Mutations in a nanobody directed at a YlxR family protein

The target is a YlxR family protein from Arcanobacterium, possibly a single domain of it.

Target sequence: MCSSQCAPTREPVRTCVGCREKSTQRALIRLKLVAGQVMADNEGAIPGRGAWIHPVSSCYDIAQKRHAFARAFKTQSADTRAYAHWLNERGSQASTSHEGG

Starting nanobody, numbered sequentially rather than by an antibody scheme: QVQLQESGGGLVQAGGSLRLSCAVSGITSPPNIMYWYRQAPGKQRELVAIISKKGKAAYADSAKGRFTISRDNTKNTVYLQMDNLKPEDTAVYYCNALQEDYSYWGQGTQVTVSS

Predicted structure:
Amino acid sequence: MCSSQCAPTREPVRTCVGCREKSTQRALIRLKLVAGQVMADNEGAIPGRGAWIHPVSSCYDIAQKRHAFARAFKTQSADTRAYAHWLNERGSQASTSHEGG
Amino acid sequence: QVQLQESGGGLVQAGGSLRLSCAVSGITSPPNIMYWYRQAPGKQRELVAIISKKGKAAYADSAKGRFTISRDNTKNTVYLQMDNLKPEDTAVYYCNALQEDYSYWGQGTQVTVSS
């Protein structure tokens, strides 16, 4: 009788550290700080406080300008190059039609 | 009952354009944020574009510069203008709306880009 429209799904909601909009956790990626480097936490298993961002370049750029990465991890500085690389690899894969992927 | 209905999908040649629409009914105020997702065969569903209630947009890098998301809060409708389409844009496109902590999905509309 009903398809996928019958009932709404209650989803965890987080605030993107870049654009500051509330968004579904599904649309965000969790960040972790490892040895001073900001990295994507694909497994997302860490309980408690987390930093979340839309995995898009515009939110990365805003977060950089606002020093939001360092603030989110309560540190004086945070190296974001590993996350930036991860984000670029992601976009490069999605935009290419290369058969080998 | 809140319902999302996508339209505007279809078959188009590479380099062409399509405009997708997603009408939201059964709602008393505009959704907090609206999304377009897509899922190609054998791939995970991926975020394409986001638009906030105030009209601020963000795009996945694969869509940036070619796709434009917009919304009309008086019609509770979100649009996705897709230009310079490529075969890799072939996918089912899904509209998704977040109102408070509840998420609503449409049934999807097929976009097929032939080479």
């Amino acid at each position: 009788m009903c398809s996928s429209q019958c009932a709404p799904t209650r989803e965890p909601v987080r605030t993107c550290v870049g654009c500051r909009e509330k968004s579904t956790q599904r649309a965000l990626i969790r960040l972790k700080l490892v040895a001073g480097q900001v990295m994507a936490d694909n497994e997302g298993a860490i309980p408690g406080r987390g930093a979340w961002i839309h995995p898009v370049s515009s939110c990365y750029d805003i977060a950089q300008k606002r020093h939001a990465f360092a603030r989110a991890f309560k540190t004086q500085s945070a190296d974001t190059r590993a996350y930036a690389h991860w984000l670029n690899e992601r976009g490069s894969q999605a935009s290419t039609s290369h058969e080998g992927g | 009952q809140v319902q999302l209905q996508e339209s505007g999908g279809g078959l188009v040649q590479a380099g062409g354009s399509l405009r997708l629409s997603c009408a939201v009914s059964g709602i008393t105020s505009p959704p907090n944020i609206m999304y377009w997702y897509r899922q190609a065969p054998g791939k995970q569903r991926e975020l394409v574009a986001i638009i906030s209630k105030k009209g601020k947009a963000a795009y996945a890098d694969s869509a940036k510069g070619r796709f434009t998301i917009s919304r009309d809060n008086t019609k509770n409708t979100v649009y996705l203008q897709m230009d310079n389409l490529k075969p890799e844009d072939t996918a089912v496109y899904y509209c998704n709306a977040l109102q408070e902590d509840y998420s609503y999905w449409g049934q999807g509309t097929q976009v097929t880009v032939s080479s």

All structures and effects described here come from computation, not from experiment.

(1) Together, I33M, D101E and S103T raise predicted affinity over the starting design. In CDR1, Met33 rests against target Ser23, which the isoleucine only grazed. In CDR3, Glu101 keeps the salt bridge to target Arg10 and the backbone hydrogen bond to Glu11, though it no longer packs on the arginine. Thr103 retains the serine's hydrogen bonds to target Thr9 and Glu11 and adds packing on Thr24, as does binder Tyr35. Closer packing around preserved polar contacts may explain the gain, and this variant becomes the current lead.

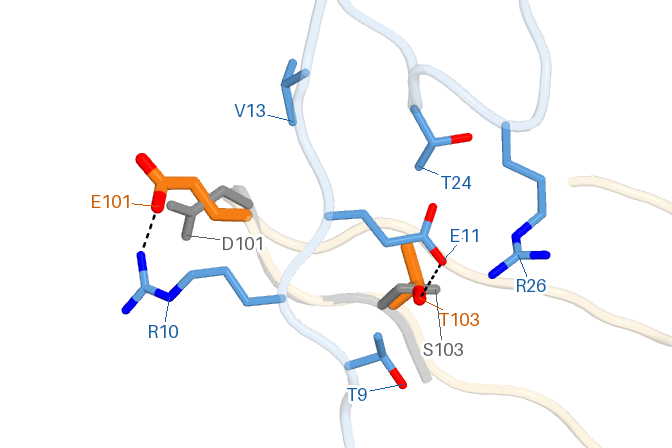
S103T and D101E near target Thr9, Arg10, Glu11 and Thr24, with old side chains gray, new ones orange and target residues blue. Here and below, any dashes link polar atoms that lie close in one sampled model; the text counts only contacts that most of the models share.

(2) Modelling suggests that Y35T, Y59D and T103I greatly loosen binding relative to the current lead. No reliable pose emerges, so only the former contacts can guide interpretation. Binder Tyr35 hydrogen-bonded to target Ser23 and the Thr24 backbone, a reach that threonine probably cannot match. Isoleucine at 103 lacks a hydroxyl for target Glu11, while binder Tyr59 had little contact to lose.

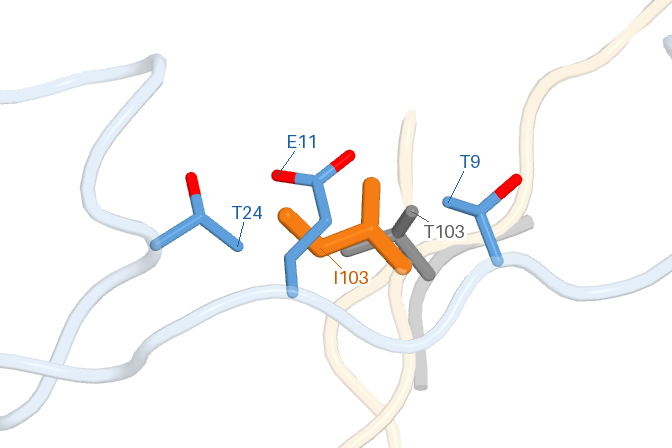
T103I laid onto the earlier design's pose, beside target Thr9, Glu11 and Thr24.

(3) I50Y, Y59W and Y102L may leave the binder about as potent as the current lead. In CDR2, Tyr50 adds a hydrogen bond to target His54 and packing on Cys19, while Trp59 stays peripheral. In CDR3, Leu102 still lies against target Arg10 but gives up the tyrosine's hydrogen bond to it and its contact with Pro8. Binder Lys64 also loses its bond to target Ser57. Gains and losses may cancel, and the mutations are not kept.

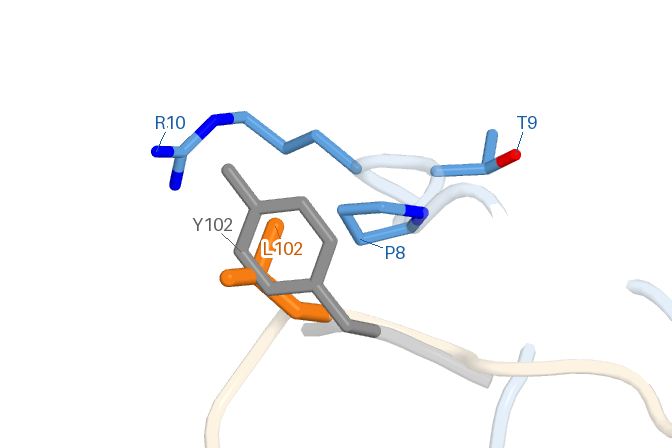
Y102L beside target Pro8, Thr9 and Arg10.

(4) With L98H, Y102F and T103S, all in CDR3, engagement with the target likely falls sharply, and the model cannot place the binder with confidence. Leu98 lay against target Val13, Ser23 and Thr24, a patch that may suit a polar imidazole poorly. Phenylalanine at 102 cannot repeat the tyrosine's hydrogen bond to target Arg10, although that bond was also absent from the previous variant. Serine at 103 merely restores the starting residue, which leaves L98H the likeliest cause.

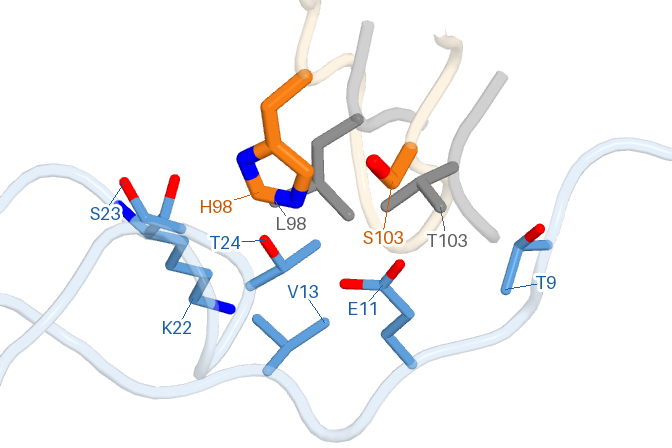
T103S and L98H with target Thr9, Glu11, Val13, Ser23 and Thr24.

(5) The CDR2 pair I50A and K56R lowers predicted affinity substantially and gives no dependable complex. Alanine removes most of the side chain that covered target His54, plausibly leaving a gap. Binder Lys56 only brushed target Cys19 and Glu21, and arginine keeps its charge, but a penalty from the bulkier group cannot be excluded.

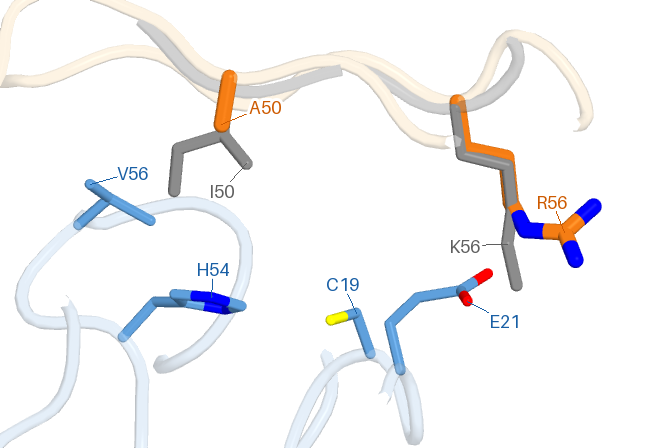
K56R and I50A laid onto the earlier design's pose, near target Cys19, Glu21, His54 and Val56.

(6) The calculations suggest that Y35H and T103F bind far more loosely than the current lead, with no trustworthy pose. Histidine can form hydrogen bonds, but it is shorter than tyrosine and may fall short of target Ser23 and Thr24. Phenylalanine puts a large ring where a small hydroxyl-bearing residue met target Glu11. Either mutation could be responsible.

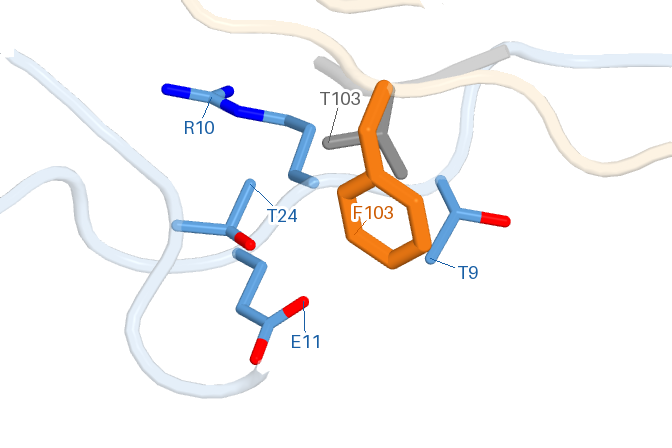
T103F among target Thr9, Arg10, Glu11 and Thr24.

(7) Y35S, A58L and L98K may make the binder much less potent, and its position on the target becomes uncertain. Serine retains a hydroxyl at 35 without the ring that packed on target Thr24 and Ala27. Lysine brings a charge to the patch around target Val13, and leucine enlarges a CDR2 residue that scarcely met target Val56 and Ser58.

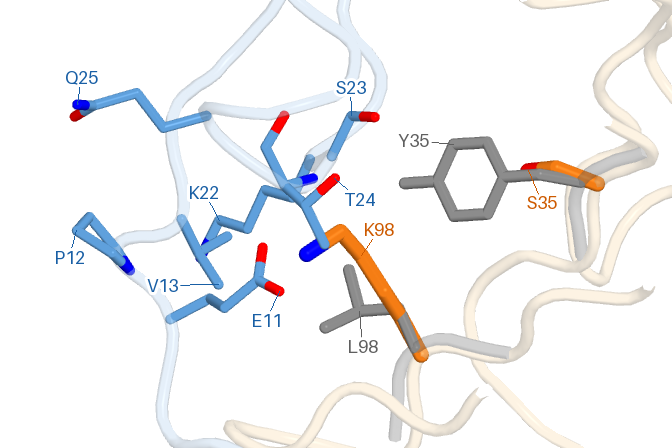
L98K and Y35S laid onto the earlier design's pose, near target Val13, Lys22, Ser23 and Thr24.

(8) For A58N, L98S and T103R, predicted engagement fades markedly, and the binder shifts on the target. Asn58 packs on target Ser58 and Cys59, and Ser98 exchanges the leucine's packing for a hydrogen bond to target Thr24. Arg103 reaches target Arg26 and Ala27 but loses the hydrogen bonds to Thr9 and Glu11. Binder Tyr35 also releases target Thr24, and binder Asp61 loses its bond to target Ser57. The new contacts apparently do not compensate for those displaced.

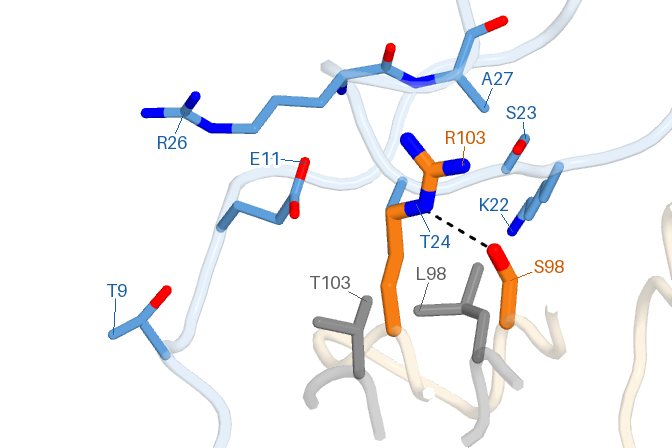
T103R and L98S with target Thr9, Glu11, Thr24, Arg26 and Ala27.

(9) I50L with Y104M raises predicted affinity. Leu50 packs on target His54 and, in CDR3, Met104 packs on target Pro8, just as their predecessors did. The only new contact is between binder Glu101 and target Val13. These nonpolar side chains may fit a little more comfortably, but the contacts do not clearly explain the gain. The variant becomes the current lead.

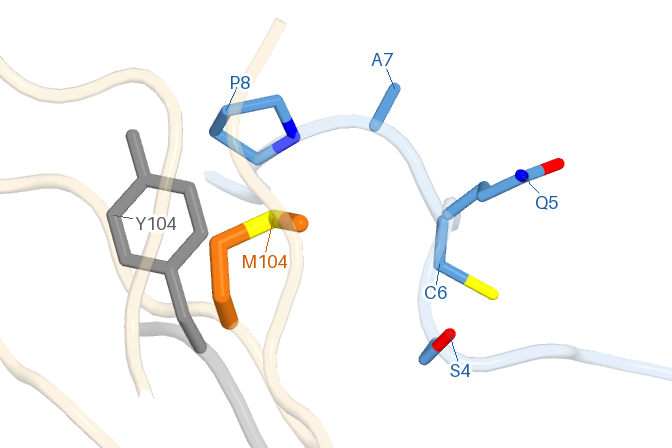
Y104M beside target Gln5, Cys6, Ala7 and Pro8.

(10) The modelled complex suggests that L50F and A58G tighten binding further. Phe50 keeps the contact with target His54 and extends to Val56, while Gly58 only skims target Ser58. The broader ring plausibly covers more of this surface, perhaps with room freed by the glycine, though the two effects cannot be separated. Both mutations enter the current lead.

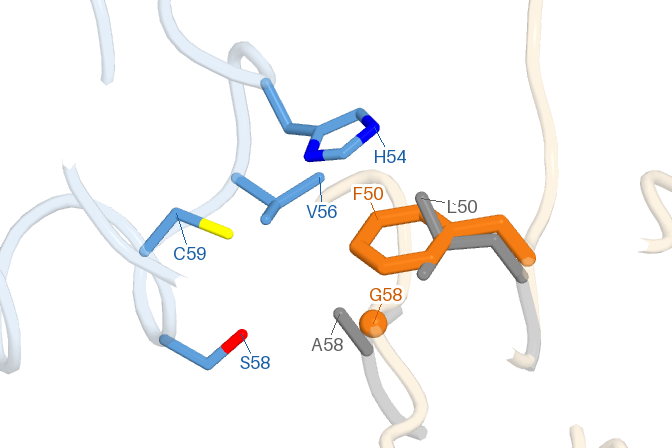
L50F and A58G near target His54, Val56, Ser58 and Cys59.

(11) F50I, E101D and T103S, all returns to starting residues, may leave potency essentially unchanged. Ile50 loses target Val56, and Asp101 trades packing on target Val13 for packing on Arg10 while keeping the salt bridge. Ser103 holds its bonds to target Glu11 and, through the main chain, Thr9. Elsewhere, binder Leu47, Ala57 and Lys64 gain contacts with target Pro55, Ser58 and Ser57, respectively, which may offset the losses. The current lead stands.

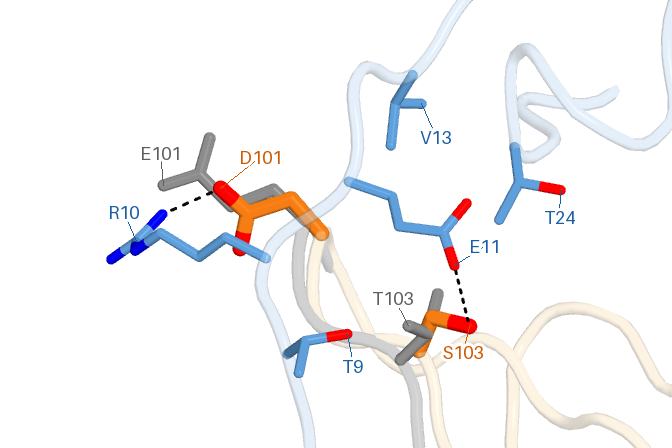
T103S and E101D with target Thr9, Arg10, Glu11, Val13 and Thr24.

(12) With F50I and T103S alone, engagement likely remains steady. Contact with target Val56 again disappears, as does the threonine's extra hydrogen bond to the target Thr9 backbone. Binder Leu47 meets target Pro55, while binder Lys56 loses the salt bridge to target Glu21 and the bond to the Cys19 backbone that it makes in the current lead. Comparison with the previous variant suggests that either acid serves at 101. Neither mutation is retained.

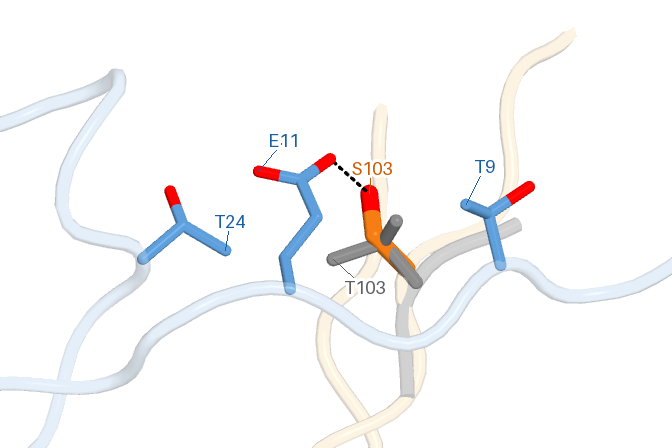
T103S beside target Thr9, Glu11 and Thr24.

(13) Y35I, S52G and L98R cut predicted affinity severely, leaving no credible pose. Isoleucine cannot supply the tyrosine's hydrogen bonds to target Ser23 and Thr24, and arginine places a long, charged side chain where leucine packed on that same strand. In CDR2, glycine removes the side chain that touched target Glu21.

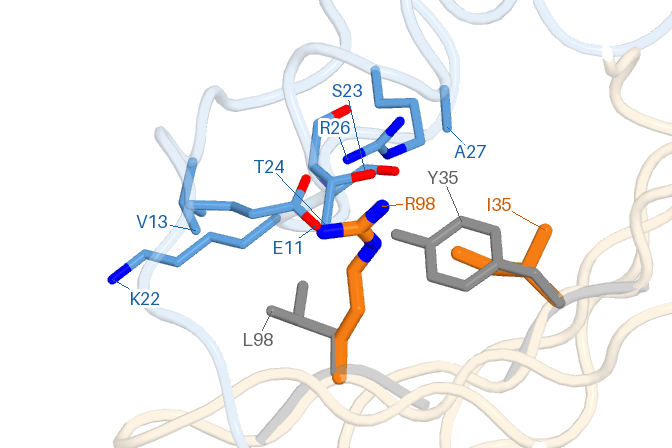
L98R and Y35I laid onto the earlier design's pose, near target Val13, Ser23, Thr24 and Ala27.

(14) Modelling indicates that Y35W and T103I loosen binding drastically, and the complex is again unresolved. Tryptophan is aromatic but larger than tyrosine, with its hydrogen-bond donor in a different place. Isoleucine keeps threonine's branching without the hydroxyl that served target Thr9 and Glu11. Shape alone may be insufficient at one or both positions.

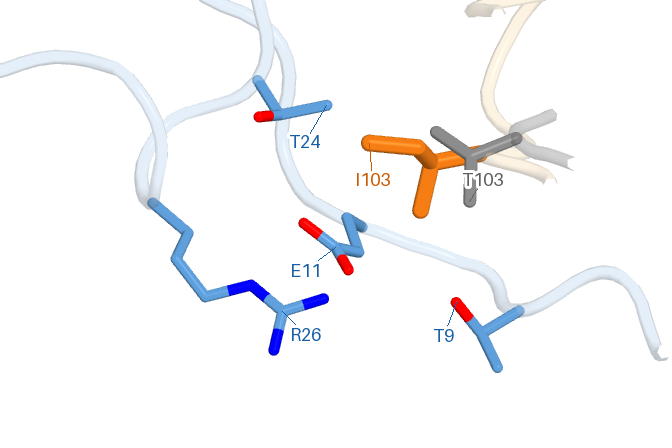
T103I with target Thr9, Glu11, Thr24 and Arg26.

(15) F50Y, S52T and Y102G may render the binder far less potent, and no pose is well supported. Glycine strips away the ring that lay along target Pro8, Thr9 and Arg10, and makes CDR3 more flexible. Threonine adds bulk beside target Glu21. Since binder Tyr50 was tolerated in variant 3, albeit in a different background, the other two mutations are more suspect.

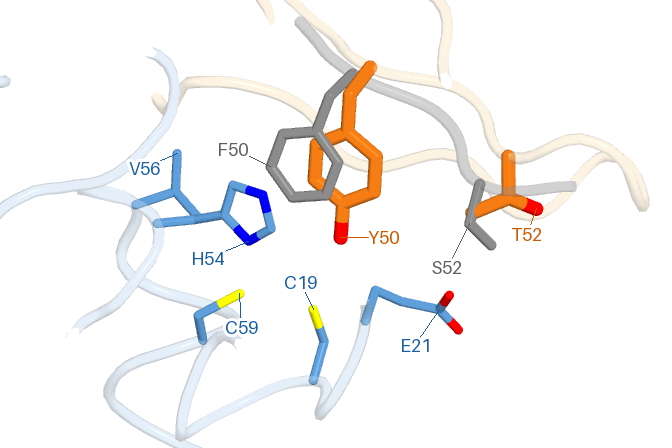
F50Y and S52T near target Cys19, Glu21, His54 and Val56.

(16) With G58L and Y102N, engagement likely weakens greatly, and the binder settles into a different pose. Leu58 packs on target Cys19, while Asn102 loses target Pro8 and only grazes Thr9 and Arg10. In the framework, binder Tyr37 leaves target Arg26 and binder Lys64 loses its bond to Ser57. Added bulk at 58 or reduced packing at 102 could each drive the displacement.

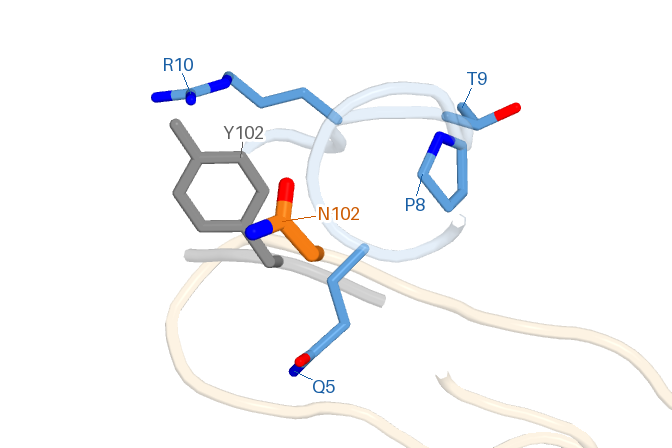
Y102N beside target Gln5, Pro8, Thr9 and Arg10.

(17) Y35Q with L98F lowers predicted affinity by a wide margin. Phe98 keeps the leucine's contacts and adds target Lys22, but Gln35 loses the tyrosine's hydrogen bonds and scarcely reaches target Ser23 and Ala27. This points to the loss of Tyr35, although crowding by the phenylalanine remains possible.

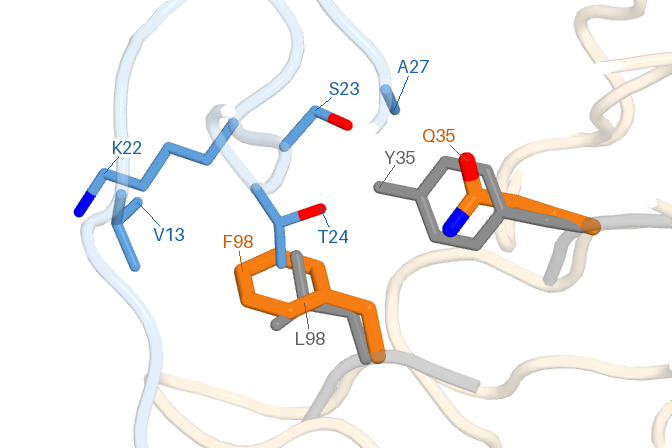
L98F and Y35Q with target Val13, Lys22, Ser23, Thr24 and Ala27.

(18) The calculations suggest that M33W, Y59G and E101A bind much more weakly than the current lead, without a reliable pose. Alanine at 101 cannot form the salt bridge to target Arg10. Tryptophan may crowd target Glu21, where Met33 packs in the current lead, and glycine at 59 could loosen CDR2 even though the tyrosine hardly contacted the target.

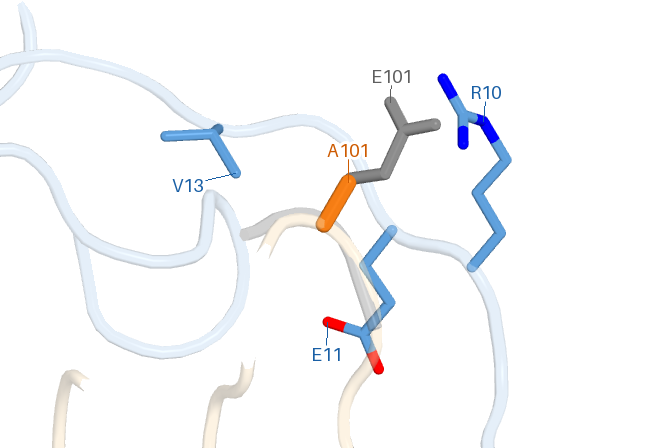
E101A near target Arg10, Glu11 and Val13.

(19) F50Q and Y59F may leave the binder far less potent, and the model finds no convincing placement. Glutamine puts a flexible, polar side chain where a ring covered target His54 and Val56. Y59F only removes a hydroxyl from a peripheral residue, so F50Q is the more plausible cause, though it is not tested alone.

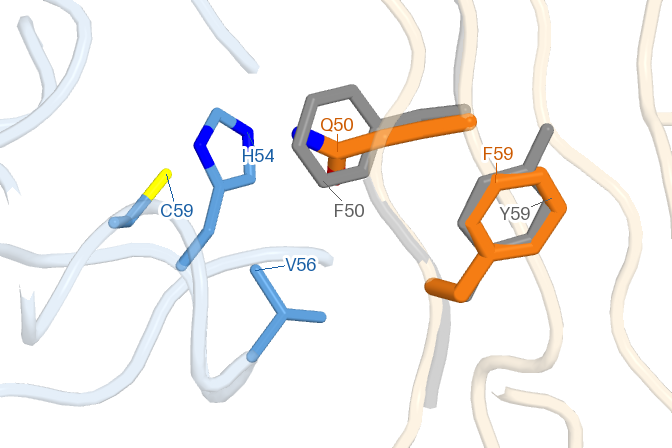
F50Q and Y59F near target His54, Val56 and Cys59.

The best design overall is variant 10, which carries I33M, I50F, A58G, D101E, S103T and Y104M. It has a confidently modelled interface and is predicted to bind far better than the starting nanobody.

Final sequence: QVQLQESGGGLVQAGGSLRLSCAVSGITSPPNMMYWYRQAPGKQRELVAFISKKGKAGYADSAKGRFTISRDNTKNTVYLQMDNLKPEDTAVYYCNALQEEYTMWGQGTQVTVSS

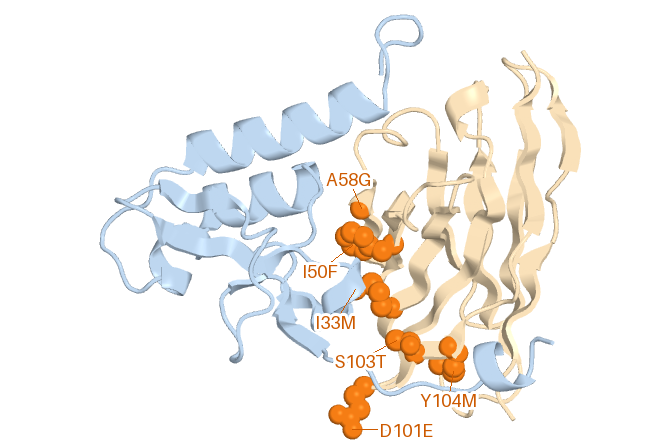
The whole final complex, with the target pale blue, the binder pale orange and side chains that differ from the start as orange spheres.

The predictions favor a binder that holds the target strand around Ser23 and Thr24 with Tyr35 and Leu98, the first supplying a ring and a far-reaching hydroxyl and the second compact, nonpolar packing. Every variant replacing either fares far worse, although always alongside other mutations. Along the target segment from Pro8 to Glu11, they favor an acid at binder position 101 for target Arg10, a sizeable packing residue such as tyrosine at 102, threonine or serine at 103, and methionine at 104 against target Pro8. Target His54 is best met by a substantial hydrophobic or aromatic residue at binder position 50, with glycine or alanine at 58. Binder Met33, Ser52 and Lys56 meet target Glu21, and the framework residues Tyr37 and Trp105 rest on target Arg26.

Subject to the same caution about combined mutations, the predictions argue against losing the acid at 101, bulky side chains at 58 or 103, polar or charged ones at 98, and alanine or glutamine at 50. New contacts appear to be worth little when they displace the binder from these anchors.